Client: The target is a LytR/AlgR family response regulator transcription factor from Spirosoma sp. KNUC1025.

Target sequence: MVTPSQDDLPDHVPGYRLIHDAQRIVRLEGKGNYTLVYLLDHARPILVSYTLKRFEAHLPTYIRIHRSALINPAYVSQVSRATPRLMFVKLTTGESMPVSRHRMQVTSIRLNRKKPVRFFYHFSSLPTF

Starting binder: MSEEERAKERLKKILAELMRAPEDDDDSDDALYDLLRELMQEFSSSGGGDAFIKIAVRYAKEIEKQ

In silico complex, binder last:
Amino acid sequence: MVTPSQDDLPDHVPGYRLIHDAQRIVRLEGKGNYTLVYLLDHARPILVSYTLKRFEAHLPTYIRIHRSALINPAYVSQVSRATPRLMFVKLTTGESMPVSRHRMQVTSIRLNRKKPVRFFYHFSSLPTF
Amino acid sequence: MSEEERAKERLKKILAELMRAPEDDDDSDDALYDLLRELMQEFSSSGGGDAFIKIAVRYAKEIEKQ
Repeated sequence: MVTPSQDDLPDHVPGYRLIHDAQRIVRLEGKGNYTLVYLLDHARPILVSYTLKRFEAHLPTYIRIHRSALINPAYVSQVSRATPRLMFVKLTTGESMPVSRHRMQVTSIRLNRKKPVRFFYHFSSLPTF
Repeated sequence: MSEEERAKERLKKILAELMRAPEDDDDSDDALYDLLRELMQEFSSSGGGDAFIKIAVRYAKEIEKQ
């Protein structure tokens, strides 16, 4: 079975293979001109000379929760928003990450769109935040 | 003072600054969330991620009442 198809990325850019295997990416962390790619079942991230912004452009279903953090919504297990200024996402790996304030609304909308028929908010029984 | 108590005090300070940060200052917002993320990772290495969130929510609600 041949599944490693190139997309629009040049062969000399290491990140194109990781984008092809995006279902195994849990999250990405920006480090200036580099990105740390955290893969499922890998203890150590892979350092790639590819900016987080460039990854974001090629991973449109991923959610930018912070200027340095891009997460795969497939690995979000819980969302907690107990106050208007404090929101966390919990990943299936057990890791929790805060969402920056100015990104909370977009993050909530994006995660709700992925799960349209179920509760978006675990911390509220009312339809408000 | 233990490392855990020191971390809780730092968390309280970060949250107080976050609650006071201007709504239209995205750079300060991201910087404060960077500090919060770093502190959460310290708790996660000691196995306290869920406890950290519960404590952070409690402190944030206390600060909002002030």

Consultant: All structures and effects on binding here are a model's predictions, not measurements.

Client: How do the binder mutations D30->N and E64->N look for binding?

Consultant: Unremarkable, with predicted binding about unchanged. On the binder's second helix, N30 stays against the target's H66 and R67 but gives up D30's hydrogen bond to S100. E64, on the third helix, only grazed the target, so it had little to lose. Neither mutation is kept.

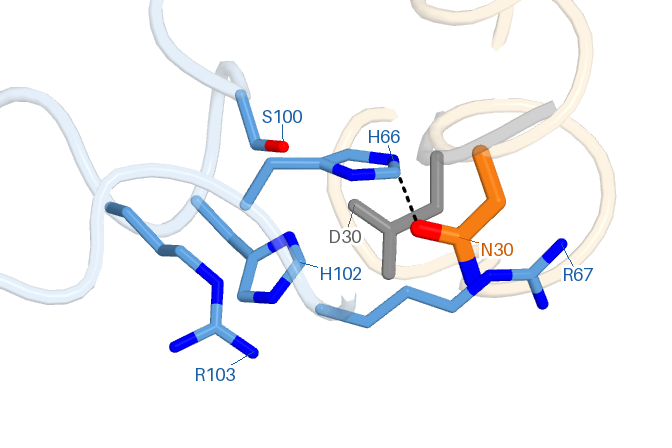
D30->N near the target's H66, R67 and S100, with old side chains gray, new ones orange and target residues blue. Dashes in these pictures mark polar contacts in a single prediction; the text follows the consensus of the predictions, so the two can differ.

Client: If M19->E were adopted, would it be worth keeping?

Consultant: Yes, predicted binding improves. M19, on the first helix, lay against the target's R85 and hydrogen-bonded to it through the backbone. Glutamate forms a salt bridge instead, which probably suits that positive side chain better, although the binder's E23 loses its own bridge to R85. This variant becomes the working design.

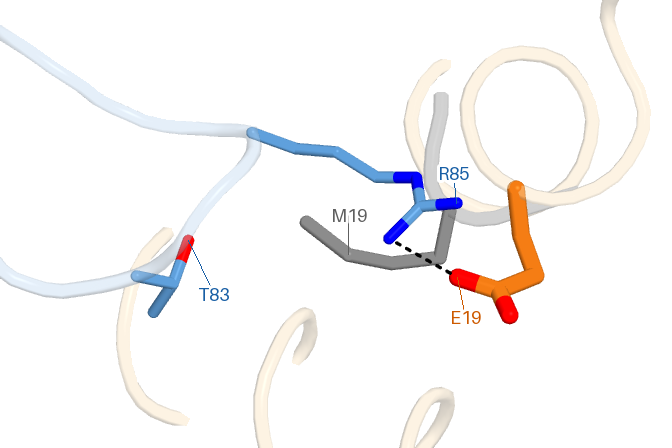
M19->E beside the target's T83 and R85.

Client: Say what D30->E with Y33->D does to the interaction.

Consultant: It loosens the predicted interaction severely, leaving no reliable binding arrangement. D30 had bonded to the target's H66, S100 and R103. Y33, one helical turn along, covered V99, S100, R101 and M104 and hydrogen-bonded to the R85 backbone. Removing that broad ring is a plausible cause, but this pair cannot separate the two effects.

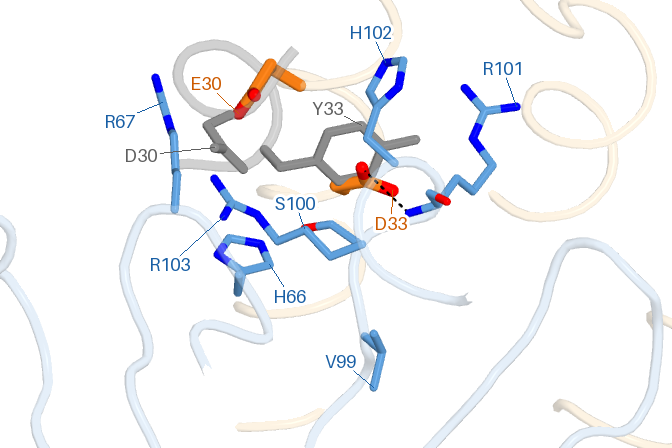
D30->E and Y33->D with the target's H66, R67 and V99 through R103.

Client: Should I prioritize L36->Y with E64->D when choosing binders to make?

Consultant: No, predicted binding falls. L36, on the second helix, rested on the target's P98. Tyrosine reaches S96 and M97 too, but the binder shifts and its E19 loses the bridge to R85. The larger ring may not fit the original arrangement, though D64, which makes no lasting contact, could also contribute.

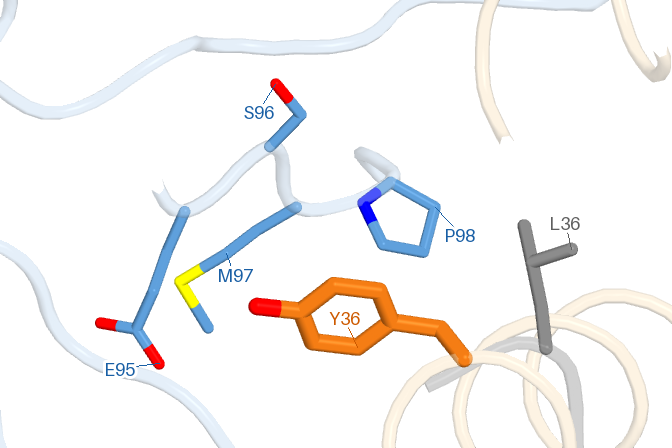
L36->Y near the target's E95 through P98, with the old binder overlaid on the new pose.

Client: What would you expect from S44->R with G49->D?

Consultant: Expect stronger binding, probably. Neither original residue held the target steadily. Now R44, on the second helix, forms a salt bridge with the target's E95, while D49, on the third, sits against S96 and hydrogen-bonds to its backbone. The interface extends along this strand, and either mutation could be responsible for the gain. Both join the working design.

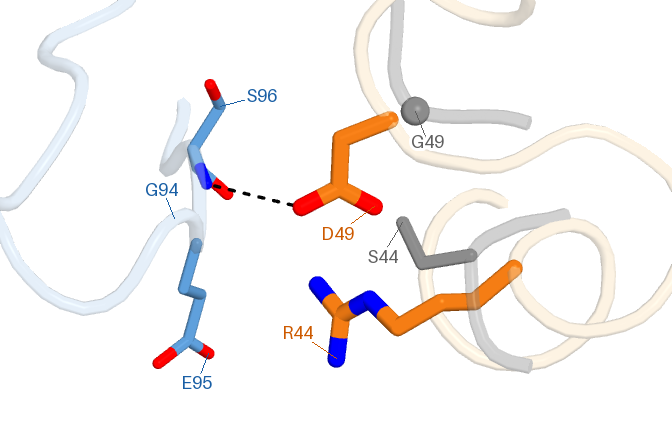
S44->R and G49->D beside the target's G94, E95 and S96.

Client: Does the variant with E23->P and Y33->L represent an improvement?

Consultant: No, a predicted regression. In the binder's loop, P23 trades contact with the target's R101 for a backbone hydrogen bond to H102. L33 touches H66, P98 and S100, but loses V99, R101 and M104 and has no hydroxyl for the R85 backbone. The binder's D29 loses bonds to H102 as well. Hydrophobicity alone may be insufficient at 33, though the proline clouds that reading.

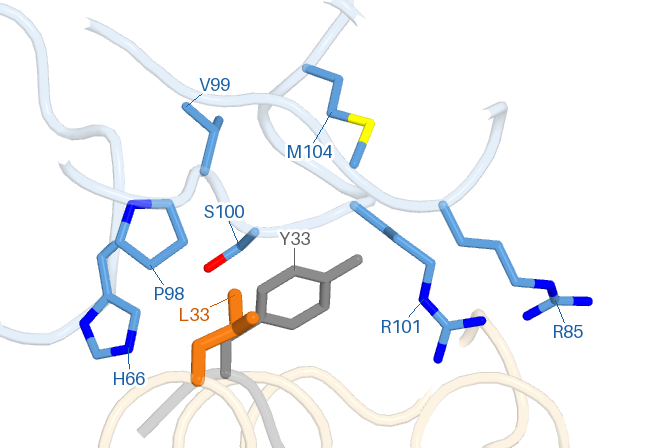
Y33->L among the target's H66, R85, P98 through R101 and M104.

Client: How do Y33->E and L36->E look?

Consultant: Very poor; predicted binding deteriorates sharply, and the model cannot place the binder with confidence. The original residues covered the target from P98 to R101, plus M104. Two carboxylates would be costly to bury against that partly nonpolar surface, which may explain the result.

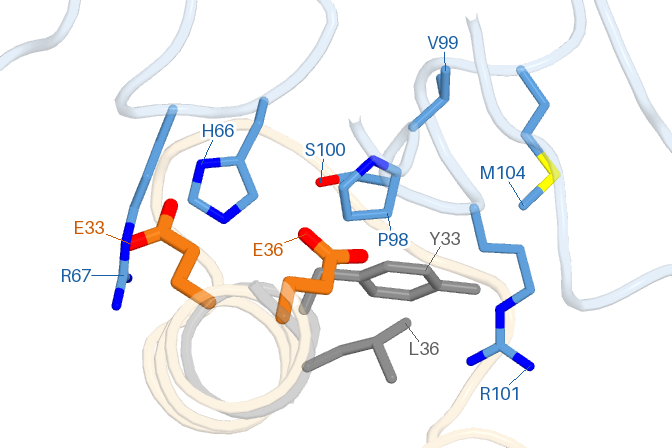
Y33->E and L36->E overlaid on the earlier pose, near the target's P98 through R101 and M104.

Client: Would E23->D with A56->S be worth keeping?

Consultant: Not especially; predicted binding barely changes. The shorter D23 only brushes the target's R101, where E23 lay against it. Position 56, on the third helix, skims L86 as either alanine or serine. Both contacts seem peripheral.

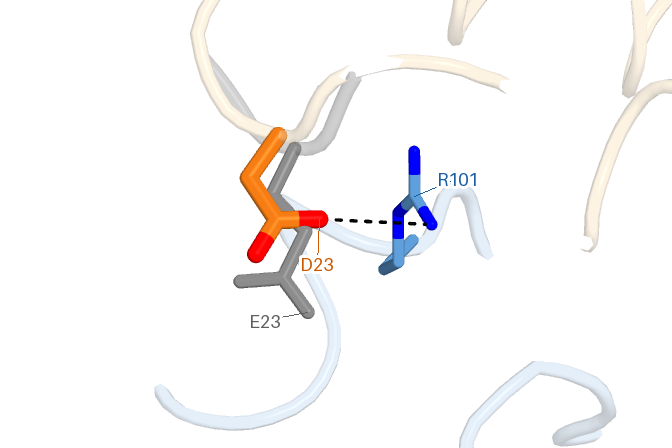
E23->D beside the target's R101.

Client: What does Y33->D alone do to the interaction?

Consultant: It loosens it, according to the prediction. Aspartate touches the target's S100 and makes a backbone hydrogen bond to H66, but the ring's contacts with V99, R101, M104 and the R85 backbone disappear. The neighboring binder residue D30 also loses its bonds to H66, S100 and R103. Tyrosine therefore seems both to fill this site and to steady its surroundings.

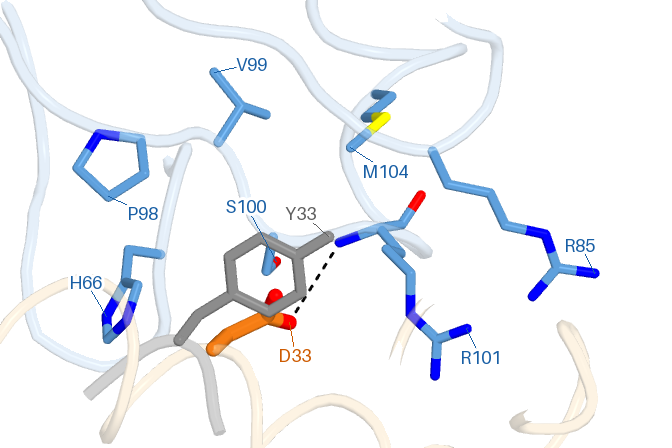
Y33->D among the target's H66, R85, P98 through R101 and M104.

Client: Should I prioritize A21->I with A31->K?

Consultant: There is no particular reason to; predicted binding is about the same. In the loop, I21 leans on the target's R101 in place of alanine's backbone hydrogen bond, perhaps an even trade. K31, on the second helix, scarcely meets R67, just like the alanine before it.

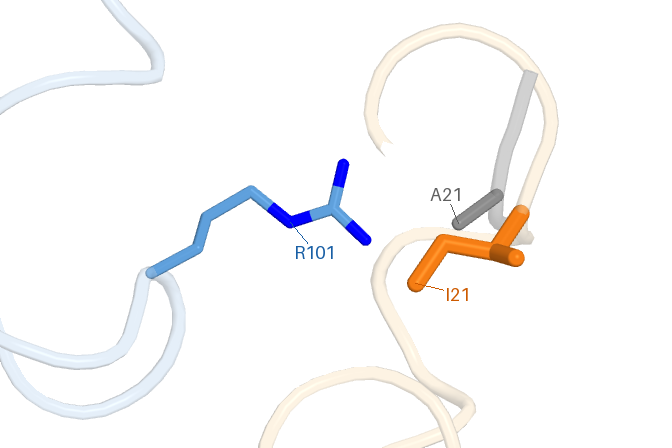
A21->I beside the target's R101.

Client: What would you expect if L18->I and R37->F were applied?

Consultant: Stronger binding is likely. R37, on the second helix, bridged to the target's E29 but also sat near its positive R27. Phenylalanine removes that like-charge pairing and lies against the target's E29, H66, M97 and P98. On the first helix, I18 rests on R85, with its backbone hydrogen bond switching from R85 to R101. Broader packing and less repulsion are plausible reasons, though neither mutation can take sole credit. Both enter the working design.

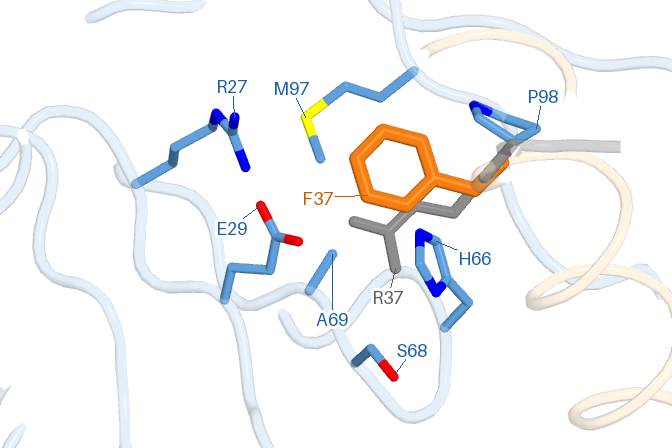
R37->F among the target's R27, E29, H66, M97 and P98.

Client: Is Q41->E an improvement?

Consultant: No; predicted binding is neither better nor worse. Q41, on the second helix, hydrogen-bonded to the target's E29, and glutamate puts two negative charges together there. The contacts don't explain why this costs so little. Glutamine stays.

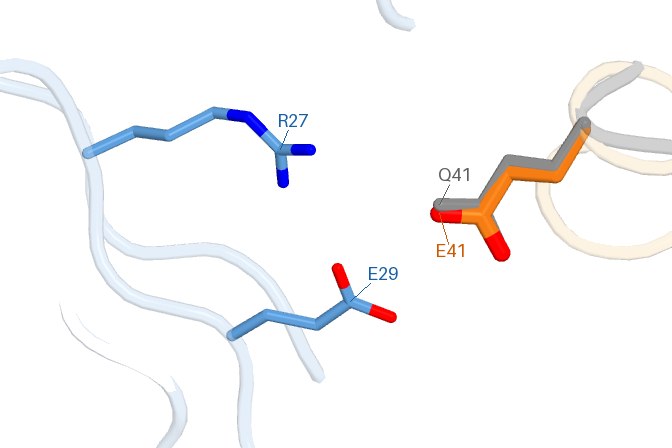
Q41->E near the target's R27 and E29.

Client: How does Y33->D look when combined with K61->A?

Consultant: Very poor, with a steep drop in predicted binding. D33 forms a salt bridge with the target's R101 but loses most of the ring's coverage, while A61, on the third helix, gives up lysine's contact with T83. The binder shifts and its E19 loses the R85 bridge. The drop exceeds that for Y33->D alone, but the working design has changed since, so K61->A may not account for the difference.

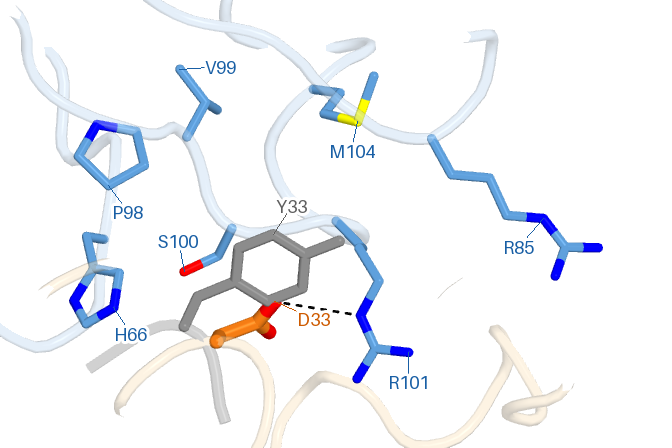
Y33->D with the target's H66, R85, P98 through R101 and M104.

Client: Would A56->S be worth adopting by itself?

Consultant: Not especially; computed binding hardly moves. Serine, like alanine, only just reaches the target's L86, so either small residue seems acceptable. The binder's E23 loses its bridge to R85 without evident cost.

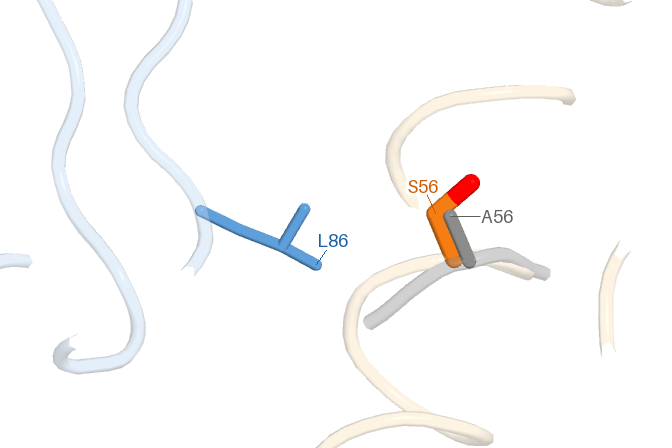
A56->S beside the target's L86.

Client: Say what D29->I with A56->S does to the interaction.

Consultant: It greatly loosens the modelled interaction. The binder's D29, early in the second helix, hydrogen-bonded to the backbone of the target's R101 and H102, and engaged both side chains too, including a salt bridge to R101. Isoleucine can make none of those bonds and merely touches R101. The binder shifts, bringing S56 against F88. Since A56->S alone was neutral, losing the aspartate is the likely cause.

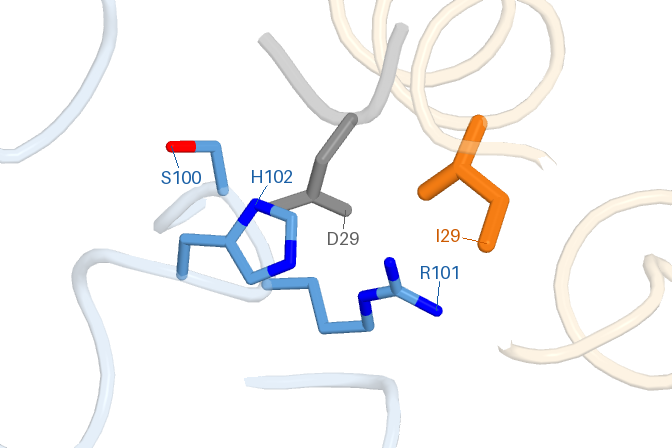
D29->I beside the target's S100, R101 and H102.

Client: Should I prioritize L15->T with D50->F?

Consultant: No, predicted binding falls a long way. L15, on the first helix, nestled against the target's L86, which the smaller, polar threonine hardly reaches. On the third helix, D50 only grazed K90, and phenylalanine finds no stable partner. The binder's E19 also loses its R85 bridge. Weaker hydrophobic packing is a reasonable suspect, but D50->F may share the blame.

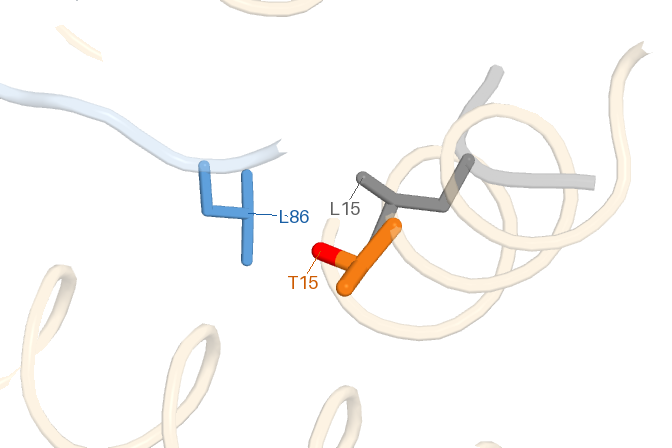
L15->T beside the target's L86.

Client: What would you expect from D34->Y with R44->Y?

Consultant: Expect much weaker binding; no dependable pose emerges. D34, on the second helix, hydrogen-bonded to the target's H66 and S68 and bridged to R67, while R44 paired with E95 and the S96 backbone. Bulky, neutral tyrosines cannot reproduce either salt bridge, so two anchors probably go at once.

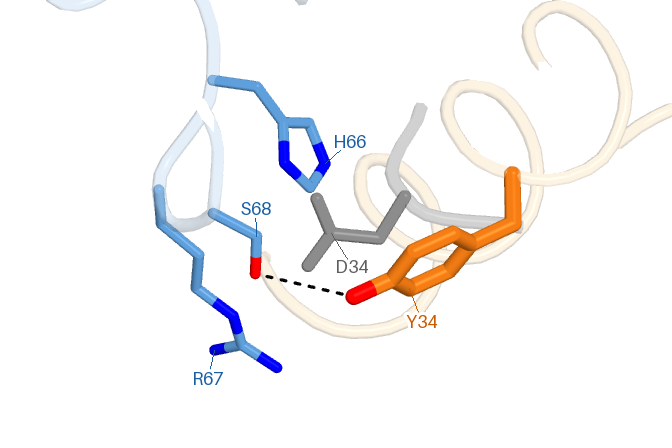
D34->Y near the target's H66, R67 and S68.

Client: Does A56->K with V57->L improve binding?

Consultant: No, it is a large predicted regression. On the third helix, K56 makes no lasting contact, while L57 adds the target's L86 and F88 to valine's contact with A82. Meanwhile the binder's E19 leaves R85 for T83. The extra bulk may disturb the first helix's seating, though either mutation could be responsible.

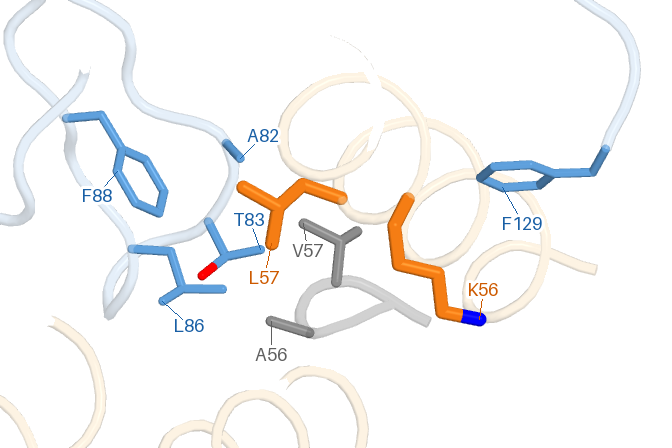
A56->K and V57->L near the target's A82, T83, L86 and F88.

Client: Which design comes out best overall?

Consultant: The one carrying L18->I, M19->E, R37->F, S44->R and G49->D. It has a confidently modelled interface and is predicted to bind far better than the starting binder.

Final binder: MSEEERAKERLKKILAEIERAPEDDDDSDDALYDLLFELMQEFRSSGGDDAFIKIAVRYAKEIEKQ

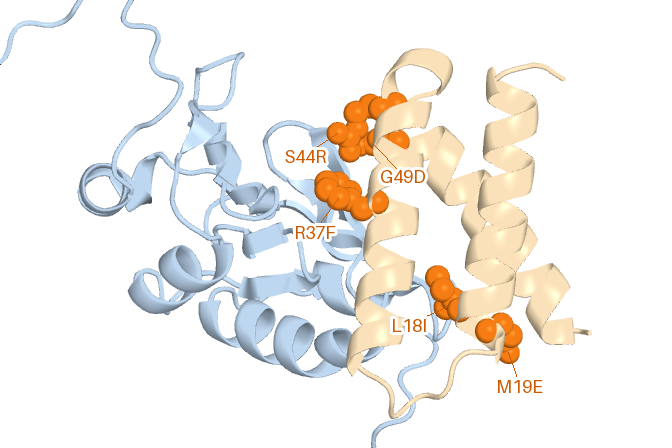
The final complex, with the target pale blue, the binder pale orange and side chains that differ from the start as orange spheres.

Client: What does this target want from a binder?

Consultant: The predictions favor a hydrophobic and aromatic center bordered by matched charges. The binder's second helix carries most of it, with Y33 over the target's V99 through R101 and M104, and L36 and F37 on P98. Nearby, D29 engages the target's R101 and H102, and D34 its H66 through S68. The first helix offers glutamate at 19 for the target's R85, with I18 alongside and L15 on L86. At the other edge, the binder's R44 and D49 meet the target's E95 and S96.

The evidence is clearest for binder positions 19, 29 and 33, while the rest comes from paired mutations. The predictions argue against replacing Y33 or putting a hydrophobic residue at 29 and, less certainly, against shrinking L15, placing tyrosines at 34 and 44, or adding bulk at 36, 56 and 57. Positions 21, 31 and 41 appear more forgiving. Extra contacts are no guarantee of a predicted gain, especially when the binder shifts and gives up its existing anchors.